# A nanobody against a helical surface of putrescine–pyruvate aminotransferase

The target was putrescine–pyruvate aminotransferase from Pseudomonadota, represented by a sequence that may be only one domain of the enzyme.

Target sequence: MKNDTGPYFQALMRETFAHHPIVGEVHGHGLVASLQLAEAPAERRRFANGGDVGTICRDFCFTGNLIMRATGDRMLLSPPLVISRQEIDELVSKAKKAVDATAQQLGIS

Starting nanobody sequence: QLQLVESGGGLVQAGGSMRLSCAASRNDGIVTMGWHRQAPGKQRELVAKIVSIMPTYADSVKGRFTISRDNTKNTVYLQMNSLKVEDTAVYYCAALWAGPYDPYWGQGTQVTVSS

Co-folded model of the target and the binder:
Amino acid sequence: MKNDTGPYFQALMRETFAHHPIVGEVHGHGLVASLQLAEAPAERRRFANGGDVGTICRDFCFTGNLIMRATGDRMLLSPPLVISRQEIDELVSKAKKAVDATAQQLGIS
Amino acid sequence: QLQLVESGGGLVQAGGSMRLSCAASRNDGIVTMGWHRQAPGKQRELVAKIVSIMPTYADSVKGRFTISRDNTKNTVYLQMNSLKVEDTAVYYCAALWAGPYDPYWGQGTQVTVSS
Repeated sequence: MKNDTGPYFQALMRETFAHHPIVGEVHGHGLVASLQLAEAPAERRRFANGGDVGTICRDFCFTGNLIMRATGDRMLLSPPLVISRQEIDELVSKAKKAVDATAQQLGIS
Repeated sequence: QLQLVESGGGLVQAGGSMRLSCAASRNDGIVTMGWHRQAPGKQRELVAKIVSIMPTYADSVKGRFTISRDNTKNTVYLQMNSLKVEDTAVYYCAALWAGPYDPYWGQGTQVTVSS
């Protein structure tokens, strides 16, 4: 039986990043989500440096045993289709730590 | 149908410790659980919340309170250490489901810290 992991993942991603100081948009459906990194999310202003911030975040993800791809400053997370709620919890926690570390390196947190 | 059952409140001396519990009757899609409090004459304020496994604390309780969650029991706990008289309040458990719903609230439990 499907245990509603897609809707859970989407709600968790949105709740986790809803007011994050460097996350401007959270999009997704099912088990795919993206985070648009932004310098001033409330003003909808993106970073000027054309992907540098996305690269920083990707590198923090890697050292945290998580893979998020970066296209510019947009991060993509796509967990496997067979994943437990507990595994989703751990994966999203790792993503938050990487985004937090990125903000800290930029002096924004 | 969701029920939130709070326990653990009461009277405690300043400097003491207390643990609050809140059990949810169902855990289908609960994203966030947490505790708010309301002191007499004040607005209800967030004390601590846990989004999945990630805790967040109000500045006034950071370092003194610890929130934790036991998914096998559908229960969230608030361990309150080094209690102060200003921690006196009614403490409310809250739970937020996946989707656009407002939080569900418990009935509240009184915590009174005497000097």

The site comprised two helical stretches of the target. One carried D4, P7, Y8, A11, L12, R14, E15 and T16, and the other R85, D89, E90, V92, S93 and K96. Numbering is sequential along each chain and follows no antibody scheme.

In the starting binder's CDR1 loop, N27 made a backbone hydrogen bond with target R85, and V31 rested against target Y8, L12 and E15. In CDR2, V51 met target E15, while S52, I53 and M54 together covered target L12, T16, D89, S93 and K96.

All structures, and all verdicts of stronger, weaker or unchanged binding, came from computation rather than experiment. Each design was made from and compared with the template, the best binder up to that point.

## CDR1 and CDR2 across the helices

The first substitution, S to N at position 52, was predicted to be strongly deleterious. The serine had lain against target L12 and D89 and hydrogen-bonded to the latter. Asparagine may have been too large for that space, although no reliable pose emerged to show it. The starting binder remained the template.

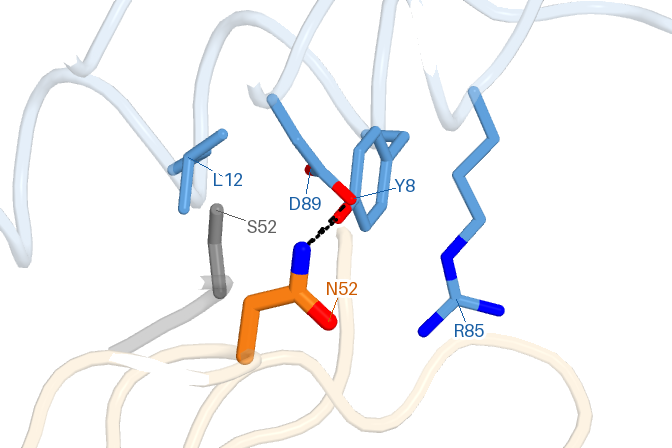
S to N at position 52, with the old side chain gray, the new one orange, and target Y8, L12, R85 and D89 blue. These views use one predicted model apiece and draw its polar contacts as dashes; the discussion ignores those that don't recur across predictions.

Combining V to F at position 31 with S to R at position 52 was also predicted to be strongly deleterious. Both original residues had touched target L12, and with their larger replacements the binder could not be placed confidently. Crowding was a plausible cause, but neither substitution could be blamed alone.

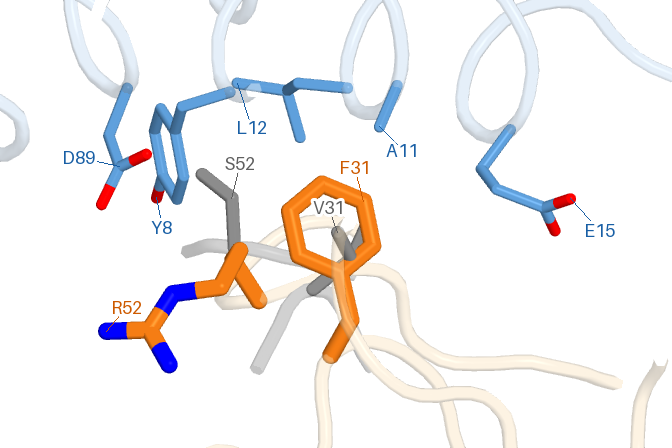
V to F at position 31 and S to R at position 52, with target Y8, A11, L12, E15 and D89.

The next design paired G to S at position 29 with K to T at position 49, and the predicted effect was severely deleterious. The glycine had only grazed target Y8 and R85, and the lysine target E15. Losing a positive charge near that glutamate may have mattered, but such faint contacts did not explain why the pose became uncertain.

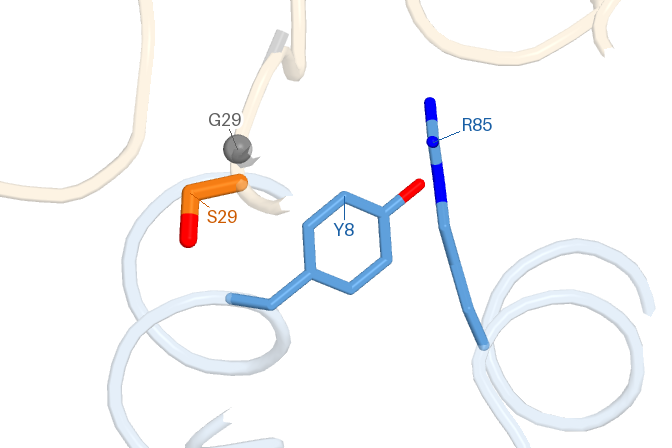
G to S at position 29, with target Y8 and R85.

G to L at position 29 together with S to G at position 52 was predicted to be beneficial, and this design became the template. The leucine reached target D4. The glycine gave up the hydrogen bond to target D89 and only brushed target Y8, L12 and D89, so that bond was dispensable in this combination. The gain could have come from added packing at 29, reduced bulk at 52, or both.

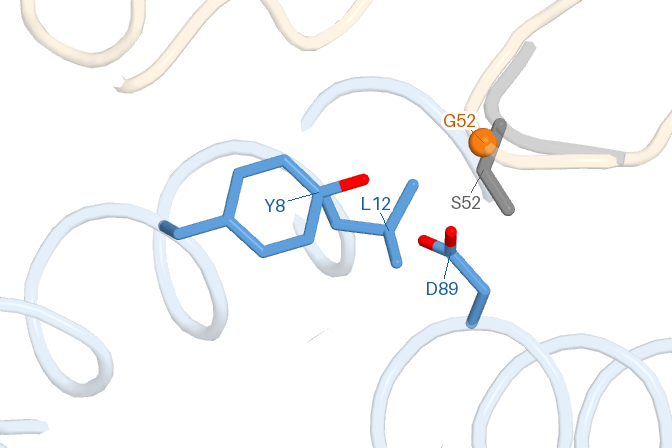
S to G at position 52, with target Y8, L12 and D89.

T to S at position 32 was predicted to be beneficial as well and was carried forward. Either residue made only glancing contact with target E15. Elsewhere, binder N27 and I30 lost backbone hydrogen bonds with target R85, and binder R69 no longer lay close to that arginine. Relief of like-charge repulsion may have helped, since the local contacts offered no explanation.

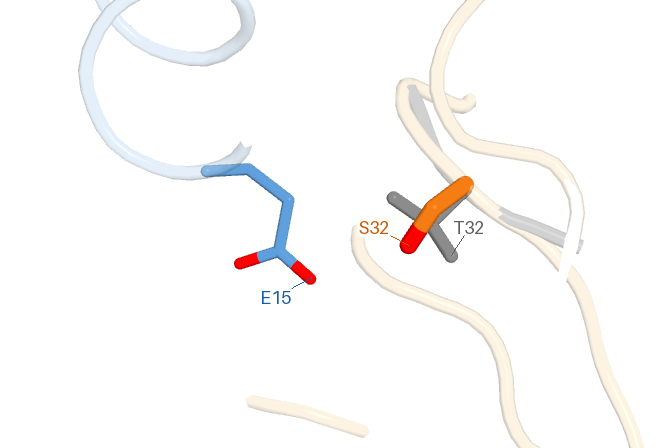
T to S at position 32, with target E15.

## The CDR2 and CDR3 contacts

I to P at position 53 was predicted to be deleterious and was not kept. Isoleucine had spanned target D89, E90 and S93, whereas proline retained only D89, and binder V31 lost touch with target E15. Proline's shorter reach and constrained backbone probably suited this helical face less well.

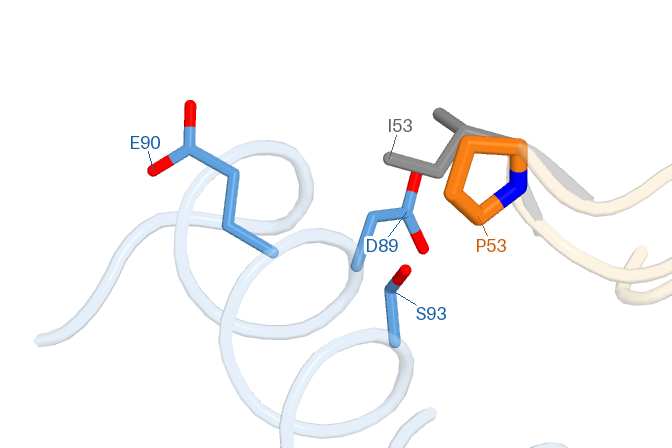
I to P at position 53, with target D89, E90 and S93.

A design with V to Y at position 51 and A to M at position 98 was predicted to be deleterious. Where valine had met target E15, tyrosine also reached target L12, T16 and K96. Methionine pressed against target P7 and Y8, which alanine had only skimmed. Binder S32 gained a hydrogen bond to target E15, but binder L96 lost its packing there, and binder R69 approached target R85 again. These rearrangements may have cost more than the wider contact returned, and the template stood.

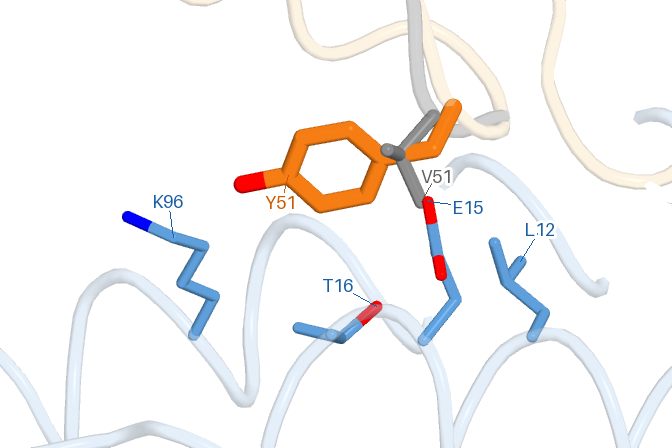
V to Y at position 51, with target L12, E15, T16 and K96.

The prediction for M to L at position 54 was neutral, so methionine stayed. It had stretched across target T16, V92, S93 and K96, while leucine kept only S93 and K96. Binder V51 picked up contact with target T16, perhaps compensating for the shorter hydrophobic side chain.

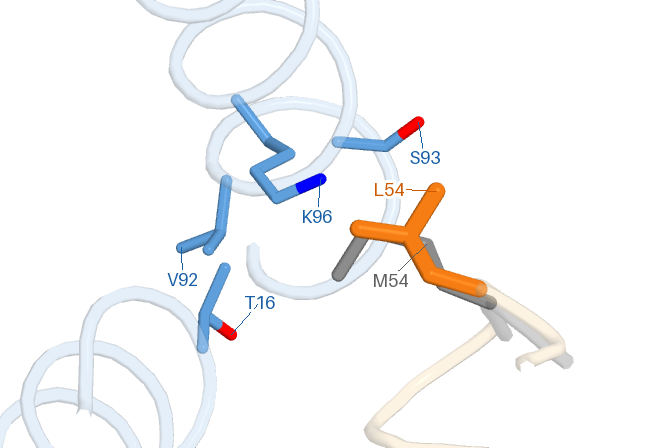
M to L at position 54, with target T16, V92, S93 and K96.

In CDR3, Y to R at position 101 was likewise predicted to be neutral and was not adopted. Tyrosine had leaned on target R14, whereas arginine found no lasting partner. Binder I30 regained its backbone hydrogen bond with target R85, and binder R69 drew near the same residue. The tyrosine's contact thus appeared expendable.

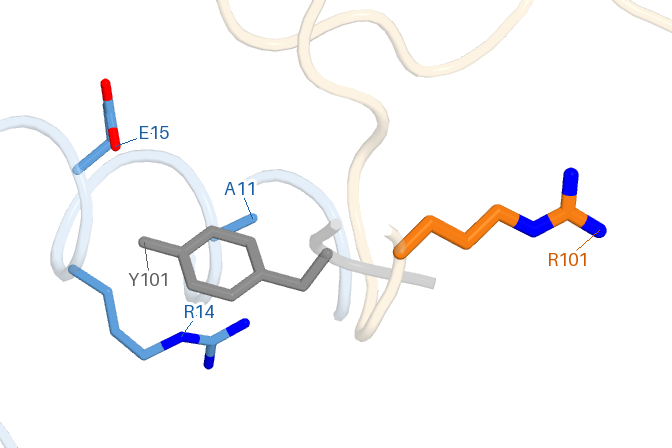
Y to R at position 101, with target A11, R14 and E15.

Together, I to Y at position 53 and L to Y at position 96 were predicted to be strongly deleterious. Isoleucine had fitted against target D89, E90 and S93, and leucine against target E15. An aromatic ring may have been too bulky at either place, but no dependable pose was available to tell which. Both substitutions were dropped.

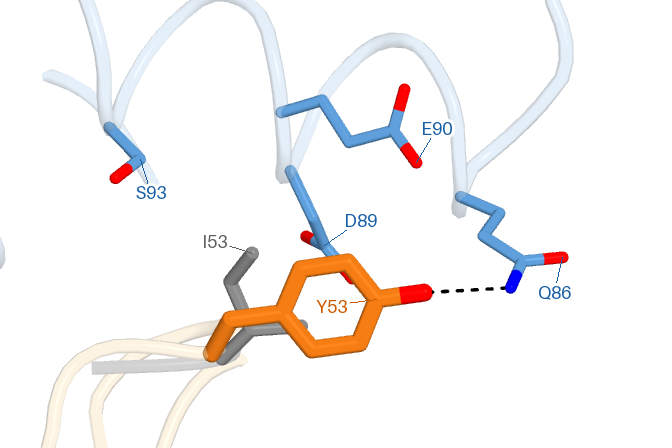
I to Y at position 53, with target Q86, D89, E90 and S93.

## CDR1 beside target D4

L to Q at position 29 was predicted to be neutral. Leucine's packing against target D4 and R85 gave way to a hydrogen bond from glutamine to the backbone of target D4, apparently an even exchange. Leucine remained in the template.

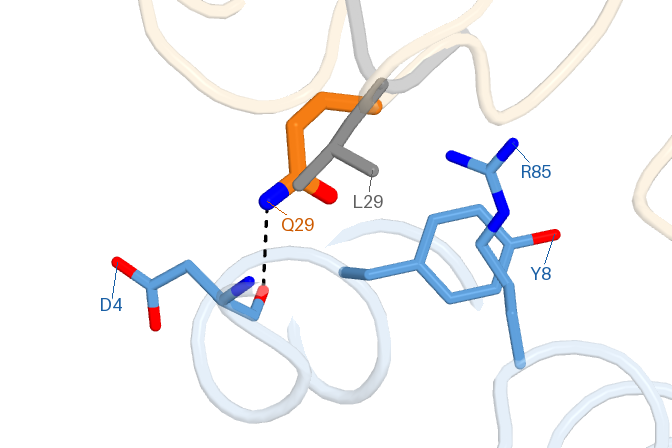
L to Q at position 29, with target D4, Y8 and R85.

L to W at position 29 also gave a neutral prediction and was not retained. Tryptophan hydrogen-bonded to target D4 and lay against target D4 and Y8, while binder R69 came close to target R85. The similar standing of leucine, glutamine and tryptophan suggested room for varied chemistry here.

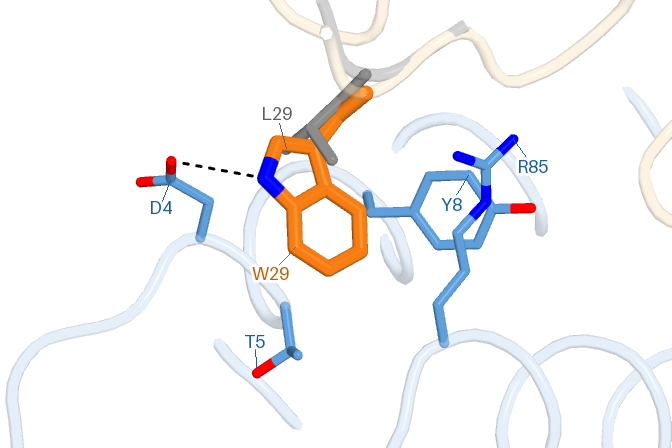
L to W at position 29, with target D4, T5, Y8 and R85.

## Around target K96, E15 and P7

M to R at position 54 with A to W at position 98 was predicted to be strongly deleterious and was discarded. Arginine formed a salt bridge with target D100, but it lost methionine's contacts with target T16 and V92 and brought positive charge beside target K96 and K97. Tryptophan covered target D4, P7 and Y8. Repulsion and lost packing at 54 were plausible costs, though inseparable from the added bulk at 98.

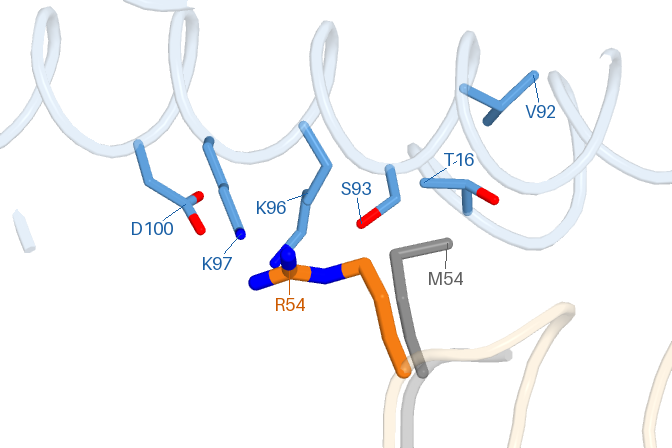
M to R at position 54, with target T16, V92, S93, K96, K97 and D100.

P to R at position 103 was predicted to be beneficial and entered the template. Proline had made no persistent contact, whereas arginine formed a salt bridge with target E15. Binder V31 lost its packing against that glutamate, suggesting that the carboxylate was better served by an opposite charge than by this nonpolar contact.

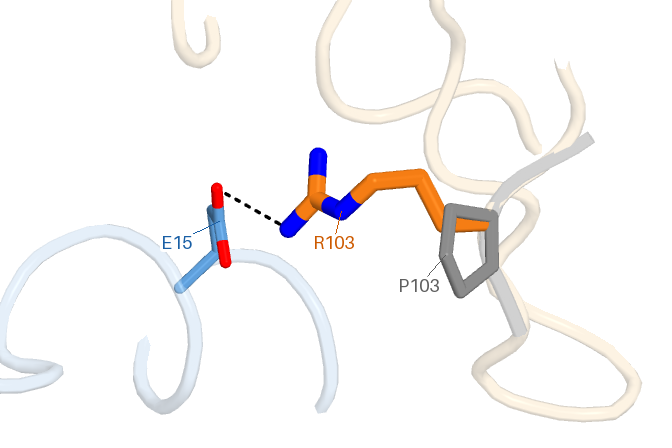
P to R at position 103, with target E15.

Pairing M to S at position 54 with A to V at position 98 was predicted to be deleterious, leaving the template unchanged. Serine lost target T16 and V92 and scarcely reached target S93 and K96. Valine firmed up alanine's light contacts with target P7, Y8 and A11, and binder I30 regained its backbone hydrogen bond with target R85. The loss of methionine's packing may have outweighed these gains, though valine could also have carried a cost.

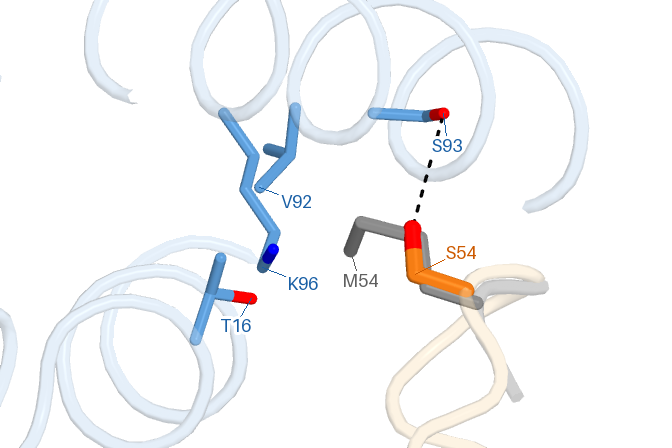
M to S at position 54, with target T16, V92, S93 and K96.

## CDR1 beside target Y8 and R85

D to I at position 28 combined with I to Q at position 30 was predicted to be severely deleterious. The aspartate had made only marginal contact with target R85, and the original isoleucine with target Y8, yet the variant had no trustworthy pose. The contacts did not account for this, although one or both residues may have supported the loop's shape.

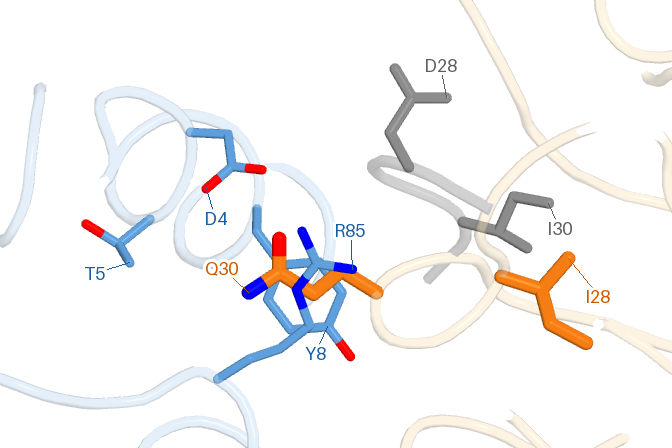
D to I at position 28 and I to Q at position 30, laid onto the template's pose, with target D4, T5, Y8 and R85.

## The interface as a whole

The best design overall carried G to L at position 29, T to S at position 32, S to G at position 52 and P to R at position 103. It ranked far above the starting binder in predicted binding, and its interface was modelled with confidence.

Final nanobody sequence: QLQLVESGGGLVQAGGSMRLSCAASRNDLIVSMGWHRQAPGKQRELVAKIVGIMPTYADSVKGRFTISRDNTKNTVYLQMNSLKVEDTAVYYCAALWAGPYDRYWGQGTQVTVSS

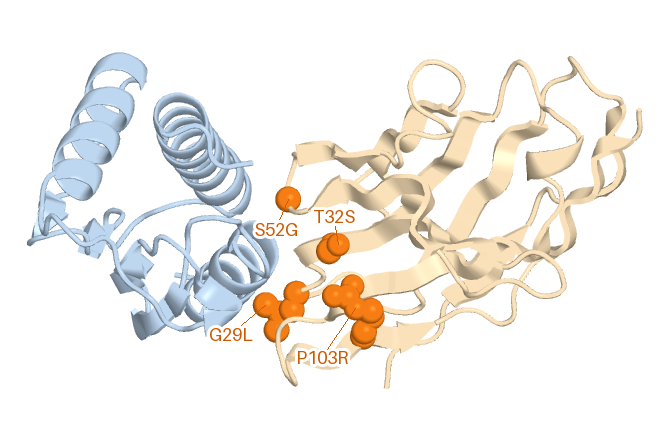
The whole final complex, with the target pale blue, the binder pale orange and the side chains that differ from the start as orange spheres.

Against this target, the predictions favored medium-sized hydrophobic side chains laid across the helices. Binder V31 covered target Y8, A11 and L12, and binder V51 and L96 met target E15. Binder I53 spanned target D89, E90 and S93, while binder M54, for which leucine served about equally, bridged target T16, V92, S93 and K96. Positive charge was favored beside target E15, which formed salt bridges with binder K49 and R103. The preferred designs had small residues at binder positions 32 and 52, whereas positions 29 and 101 tolerated the alternatives tried singly.

The predictions disfavored asparagine at binder position 52 and proline at 53. Less certainly, because the evidence came from paired substitutions, they also argued against aromatic residues at 31, 51, 53 and 96, arginine at 52, arginine or serine at 54, enlarging binder A98, and replacing binder D28, I30 or K49.